Design review of a minibinder against guanylate kinase

The binder covers a surface of helices, strands and loops on guanylate kinase from Candidatus Daviesbacteria, where exposed aromatic and aliphatic side chains lie among lysines and acidic residues.

Target sequence: MLIVITGPASSGKDTIMQALLKKYPSMKRVISTTTREKRPGEIEGKDYYFVSKNQFDQMIKDGKMLEYVDFANNFYGTTKEELNPLTRGENLIWRVETSRAALQTNALVLYIDVPNWQVLHKRMKKRGISDEKIKERLKRDKADFDKYGSNFKIIILNEEGKLEEAINKIIKIIKDVPTPEVK

Starting binder sequence: GIKERIEALEKEADKLAGVPSPSKHEWAADGGADKRLFRVISAMQSRSIDLFNAISELEKLLKEQEAANQ

In silico complex, binder last:
Amino acid sequence: MLIVITGPASSGKDTIMQALLKKYPSMKRVISTTTREKRPGEIEGKDYYFVSKNQFDQMIKDGKMLEYVDFANNFYGTTKEELNPLTRGENLIWRVETSRAALQTNALVLYIDVPNWQVLHKRMKKRGISDEKIKERLKRDKADFDKYGSNFKIIILNEEGKLEEAINKIIKIIKDVPTPEVK
Amino acid sequence: GIKERIEALEKEADKLAGVPSPSKHEWAADGGADKRLFRVISAMQSRSIDLFNAISELEKLLKEQEAANQ
């Protein structure tokens, strides 16, 4: 089974993903490939595979990329190899941007939101992100929801102080999925 | 003043009620219930953004006023 997690910035997607990986030890994270420089605290092969622009271009030419995008003068993408475990019946979790999540037709897609987007703003301000950058990000995330949000059948509200309830709802949804069609 | 207006808008922003959990709508995927839930969620997101933008603009005005008074 492929589980896809998406949603606006700072909605708690990564926290929920880490909790699911802990609950399901056999589940693996899909690791994306990027050309941007590794930031302090990021780990090669855990947060991303970090490659040069020339290496990424060669990966495209070699037909290795399942999908990729150009963002902020860098490439981000996912290799076909990262999804190979699905062909062996393994379970994967993939955190992607909303536009890419909306294209997934053979996955359990979870849009992680918050009931009040002031929570997103407060979290970003606490991290030192300027109001102008917060406004730009919220405008983009809103536009993405308006464009793609009707495609999502499952929207999870991660309420402040109720993270465990959100996780338990997702676990129940996973358990209630009929035997996955592997076709 | 401006400070009191900011505080009032922050209270309004904090009071925006959460929408219902959408996990109950996975079995109503024929479009009816999902479309109404989408519209409610979209409206709440828009309201929060409008309040954030208004607060941000008032904070700029407050800083300009404070700088002018120095």

The binder has 70 residues, and its second helix makes most of the starting contacts, running across target F145, K142, W117 and L138 toward D131. Its first helix meets target N116, K122, I155 and L157, among others. All structures and changes in binding described here are computed predictions rather than observations. Each trial makes its substitutions in the best design so far and is compared with it.

Trial 1 makes S48K in the binder's second helix, where the serine hydrogen bonds to target N116, rests against W117 and bonds to Q118 through its own backbone. Carrying S48K, the modelled complex appears far less stable than the best design so far. No reliable pose emerges, but a long, positive side chain may be a poor match for this stretch of the target.

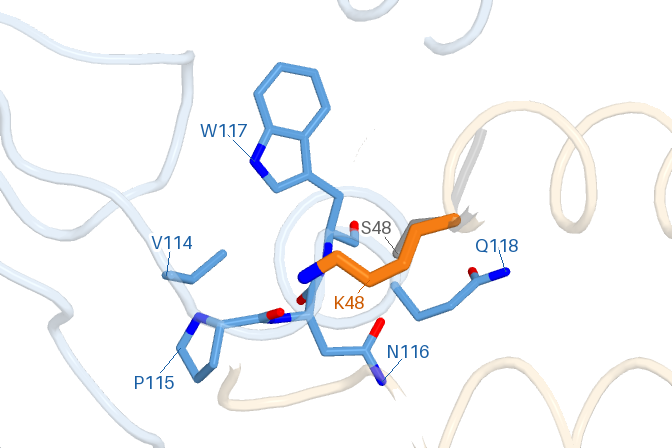
S48K laid onto the earlier pose near target N116, W117 and Q118, with the old side chain gray, the new one orange and target residues blue. Each close-up shows one of several predicted models, with close polar atoms joined by dashes; the discussion ignores those that don't recur across predictions.

Trial 2 makes D14R in the first helix, replacing an aspartate that forms a salt bridge with target K122. With D14R, the binder is predicted to grip the target far worse. Its placement is uncertain, though the charge reversal plausibly turns an attraction to the lysine into repulsion.

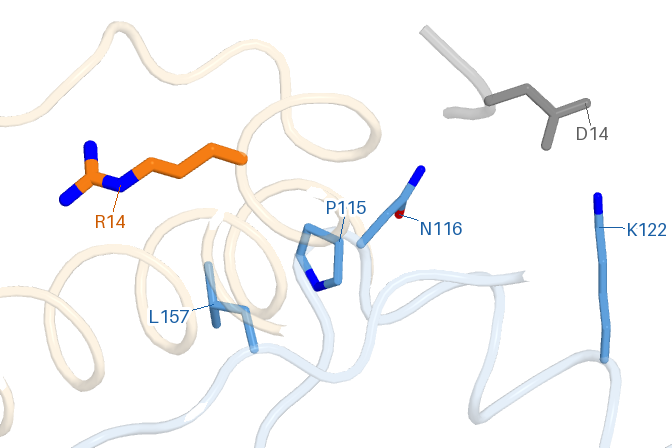
D14R laid onto the earlier pose, with target N116 and K122.

Trial 3 makes S42L in the second helix. The serine hydrogen bonds to target K142 and D146 and lies against F145. The S42L form is predicted to perform far worse than the best design so far, and it finds no dependable pose. Leucine has no hydroxyl for those charged partners and probably crowds them.

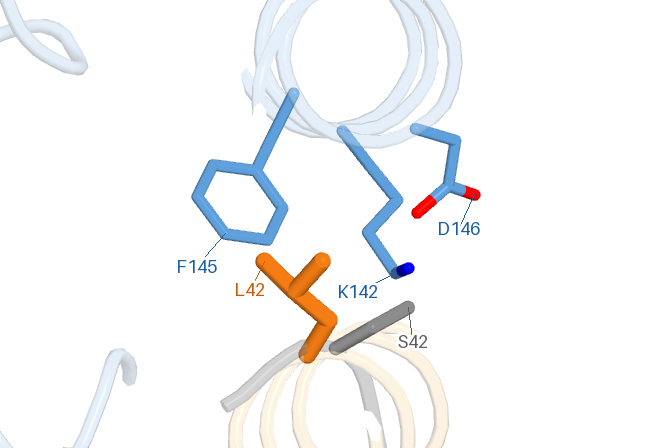
S42L laid onto the earlier pose beside target K142, F145 and D146.

Trial 4 combines F38N+I49V in the second helix. F38 covers target F145, D146, G149 and S150, while I49 sits among target W117, L138 and K142. Carrying both substitutions, the computed complex appears much less stable, with no clear arrangement. Each removes nonpolar surface, a likely cost, but their shares cannot be separated.

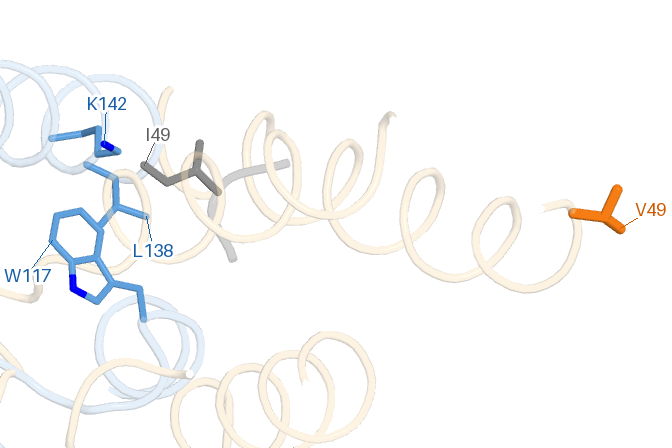
I49V laid onto the earlier pose among target W117, L138 and K142.

Trial 5 makes F52H farther along that helix, where the phenylalanine contacts target H121, D131, I134 and K135. With F52H, the binder is expected to hold the target less well. The histidine's contacts are uncertain. It keeps a flat ring, but a smaller, more polar one that may cover this patch less effectively.

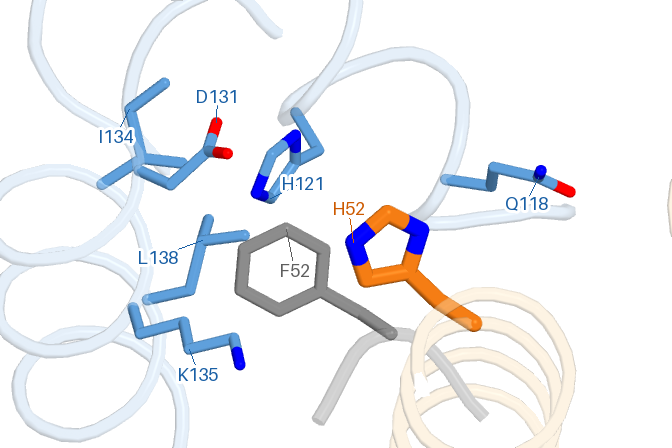
F52H with target H121, D131, I134 and K135.

Trial 6 pairs F38Y+K60A, at opposite ends of the second helix's contact face. F38 lies on the target patch around F145 and G149, and K60 forms a salt bridge with target E132. This form performs worse in the prediction than the best design so far, and its pose is unresolved. The added hydroxyl, the missing charge or both could be responsible.

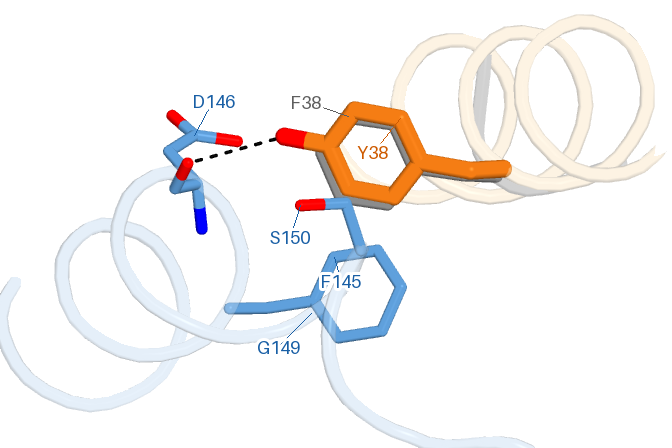
F38Y with target F145, D146, G149 and S150.

Trial 7 makes Q45L in the middle of the second helix. The glutamine hydrogen bonds to target D113 while lying against W117, K142 and F145. Carrying Q45L, the modelled complex appears far less stable and cannot be reliably placed. Despite its aromatic neighbours, the position seems to need a polar tip, which leucine lacks.

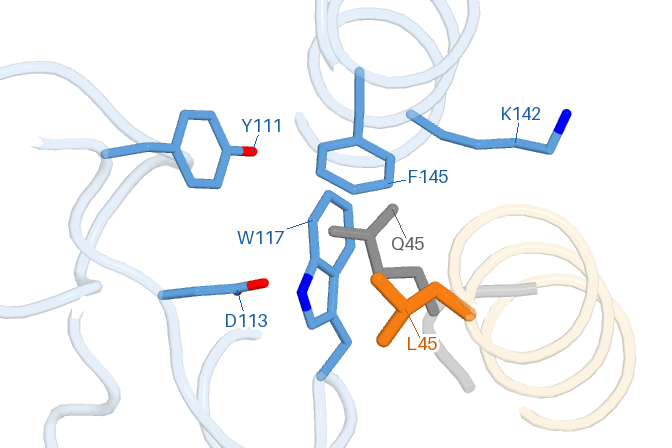
Q45L among target D113, W117, K142 and F145.

Trial 8 makes F52Q, replacing the ring that meets target H121, D131, I134 and K135. With F52Q, the predicted grip on the target is far weaker. No trustworthy pose shows why, but a flexible amide is probably a poor replacement for a broad, rigid nonpolar face.

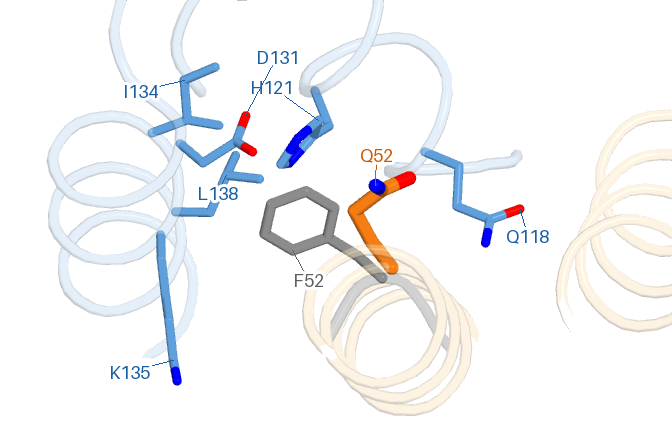
F52Q beside target H121, D131, I134 and K135.

Trial 9 makes F52N, exchanging the same ring near target H121 and I134 for a shorter amide. The F52N form is predicted to perform far worse than the best design so far, again without a settled pose. Both amides cost more than histidine does, which suggests that ring shape matters here along with hydrophobicity.

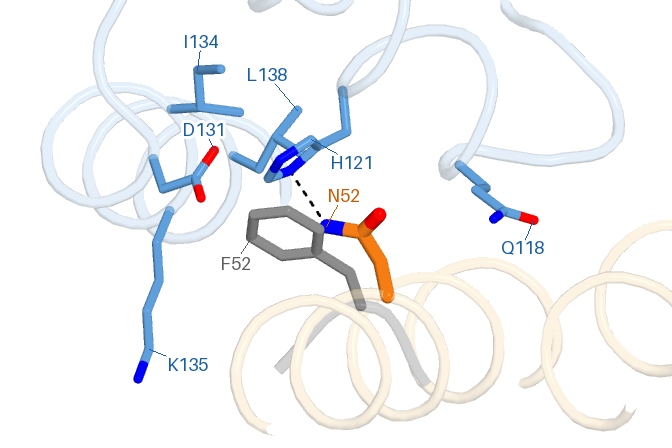
F52N with target H121, I134, K135 and L138.

Trial 10 combines Q45L+N53Q in the second helix. Q45 bonds to target D113 beside W117 and F145, and N53 leans on target K135. Carrying the pair, the computed complex appears far less stable, and its geometry is uncertain. Q45L alone already brings a large loss, so N53Q evidently does not rescue it, and its own effect remains unknown.

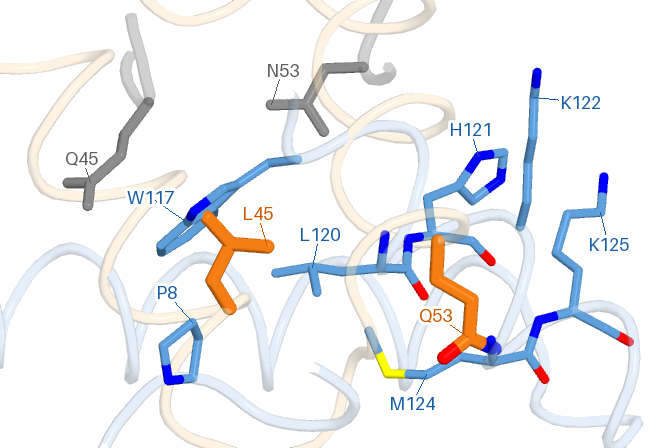
Q45L+N53Q laid onto the earlier pose, with target W117, H121, K122 and K125.

Trial 11 makes S46L, at a second-helix serine that hydrogen bonds to target K142. With S46L, the binder is predicted to grip the target much worse. The new contacts cannot be established. As at position 42, a bulky hydrocarbon probably deprives the target lysine of a small polar partner.

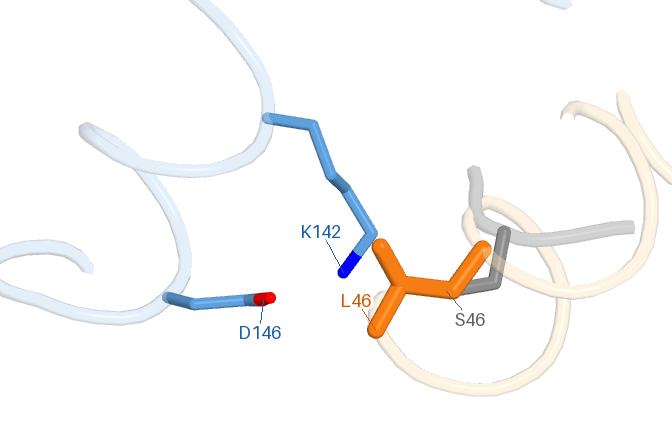
S46L laid onto the earlier pose near target K142 and D146.

Trial 12 makes Q45F, replacing the glutamine that reaches target D113 past W117, K142 and F145. The Q45F form is expected to perform far worse than the best design so far, and it has no reliable placement. Aliphatic and aromatic replacements both fare badly, consistent with a need for glutamine's hydrogen bonding or its slender shape.

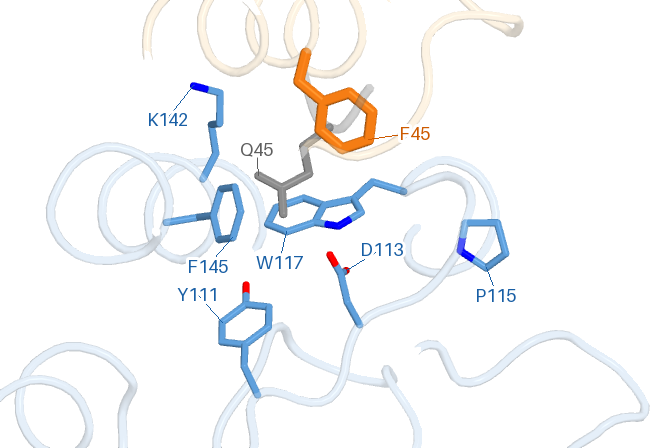
Q45F among target Y111, D113, W117 and F145.

Trial 13 makes P22A in the first helix, where the proline rests against target I155. Carrying P22A, the modelled complex appears less stable, with no well-defined pose. Alanine may give up some of that nonpolar contact, or relax a backbone shape that proline enforces.

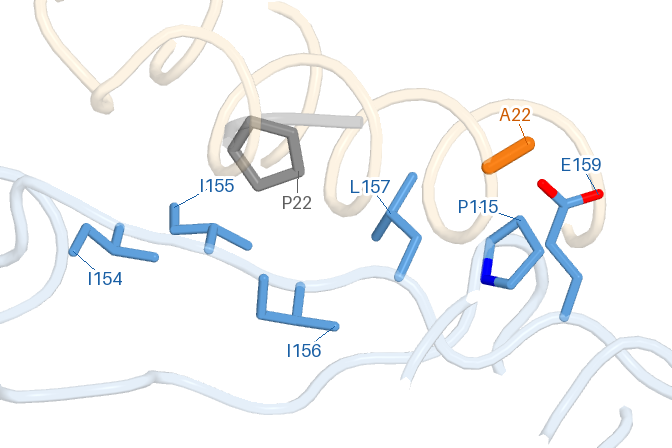
P22A laid onto the earlier pose near target I155 and L157.

Trial 14 combines V40T+S48E in the second helix. V40 has no persistent contact with the target, while S48 touches target W117 and bonds to N116 and Q118. With V40T+S48E, the binder is predicted to grip the target better, and both substitutions are carried forward.

T40 also stays off the target, whereas E48 hydrogen bonds to the backbone of target W117. The binder shifts, so that its K24 forms a salt bridge with target D113 and bonds to the backbone of V114, and its H25 meets target L157. Binder A13, S21 and P22 lose their respective contacts with target N116, K169 and I155. A carboxylate can accept a hydrogen bond from a backbone amide, as lysine's side chain cannot, which may explain the contrast with S48K. Neither substitution is tested alone, however, so the gain belongs to the pair.

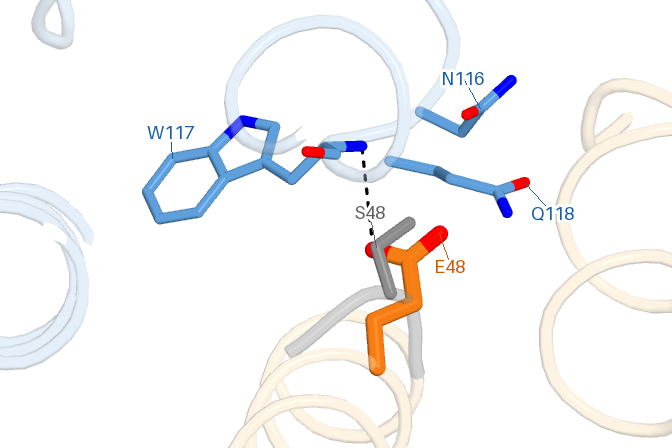
S48E with target N116, W117 and Q118.

Trial 15 makes S23A, at a first-helix serine with no lasting target contact. The S23A form is predicted to perform better than the best design so far, and it is kept. The alanine makes no lasting contact either, although binder F52 now rests against target D131. The contacts do not readily explain the gain; alanine's preference for helices may help steady the binder.

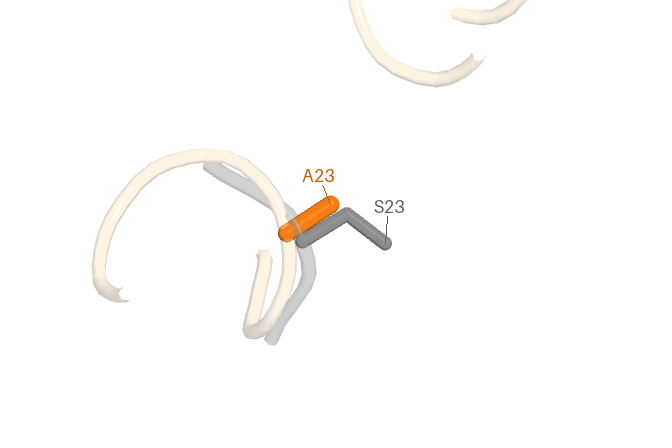
S23A, with no target residue close enough to be drawn.

Trial 16 makes G31A in the binder's loop, where the glycine only grazes target F152, K153 and I155. Carrying G31A, the computed complex appears far less stable and lacks a dependable pose. Such light contact hardly accounts for the loss. The loop may need backbone angles that favor glycine, or have no room for a methyl group.

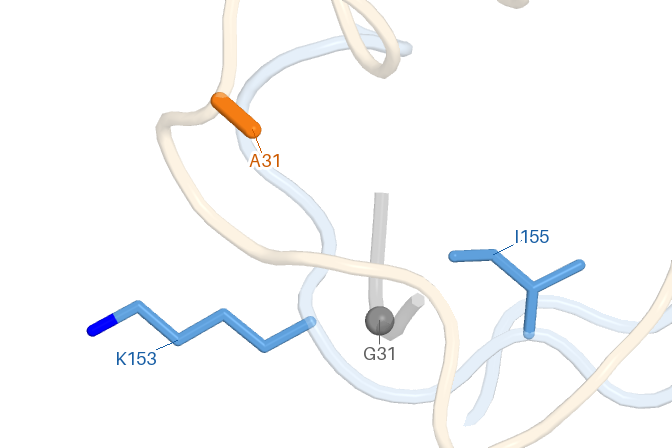
G31A laid onto the earlier pose near target K153 and I155.

Trial 17 makes E48P in the second helix. The glutamate lies against target N116 and W117, bonds to the backbone of W117, and uses its own backbone to bond to Q118. With E48P, the binder is expected to grip the target far worse. Its position is unresolved, but proline removes the carboxylate and probably distorts the helix at the centre of the interface.

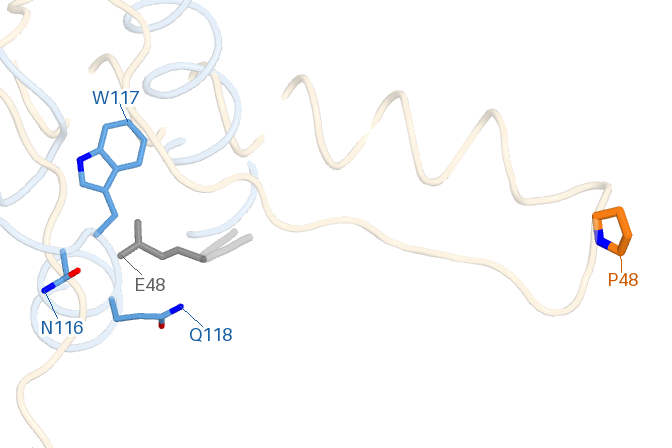
E48P laid onto the earlier pose beside target N116, W117 and Q118.

Trial 18 makes P20I in the first helix, at a proline with no regular target contact. The P20I form is predicted to perform far better than the best design so far, and it is kept. I20 now lies against target N116, as does binder A17, while binder S21 meets target P115 and binder D14 hydrogen bonds to target Q118. In exchange, binder E48 no longer presses on target N116, and binder F52 leaves target D131 and I134. Isoleucine offers a branched nonpolar surface and restores a backbone amide hydrogen, so both direct contact and a more regular helix may contribute.

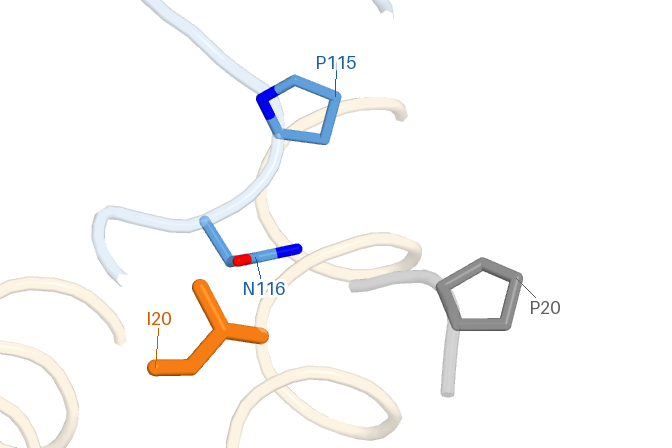
P20I with the old binder laid onto the new pose, beside target P115 and N116.

The best design overall carries P20I+S23A+V40T+S48E. It is predicted to bind far better than the starting design, and its interface is modelled with confidence.

Final binder sequence: GIKERIEALEKEADKLAGVISPAKHEWAADGGADKRLFRTISAMQSREIDLFNAISELEKLLKEQEAANQ

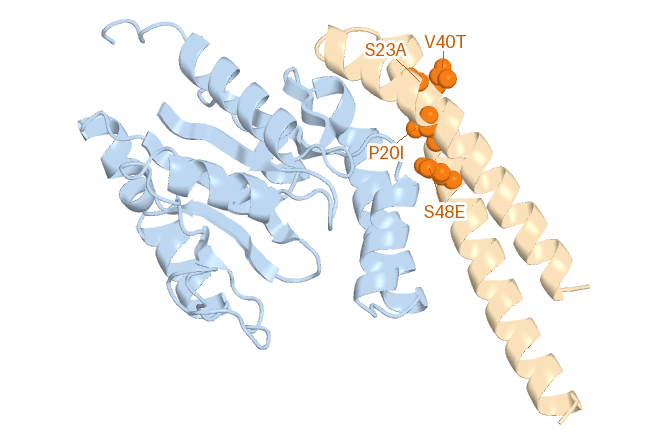
The whole final complex, with the target pale blue, the binder pale orange and the side chains of P20I+S23A+V40T+S48E as orange spheres.

The predictions favor a second helix that lays nonpolar side chains over target W117, L138 and F145. Binder F38, I41, I49 and F52 supply that surface. The evidence is clearest at 52, where phenylalanine outperforms histidine and far outperforms either amide; F38 and I49 are changed only in paired substitutions, and I41 is untested. Between them, the predictions favor polar residues: serines at 42 and 46 for target K142, with S42 also reaching D146, and glutamine at 45, which bonds to target W117 in the final model. Glutamate at 48, introduced together with T40, bonds to the backbone of target W117 and Q118.

In the first helix, the predictions favor isoleucine at 20 against target N116 and alanine at 23 away from the interface. Binder S21, K24 and H25 gather around target P115, with K24 pairing with D113, while binder W27 and A28 cover target I155. The changes to avoid are large hydrophobic residues at 42, 45 or 46, positive charge at 14 or 48, proline at 48, and loss of the loop glycine at 31. Existing prolines are best judged individually, since P20I improves predicted binding while P22A, tried in the starting design, weakens it.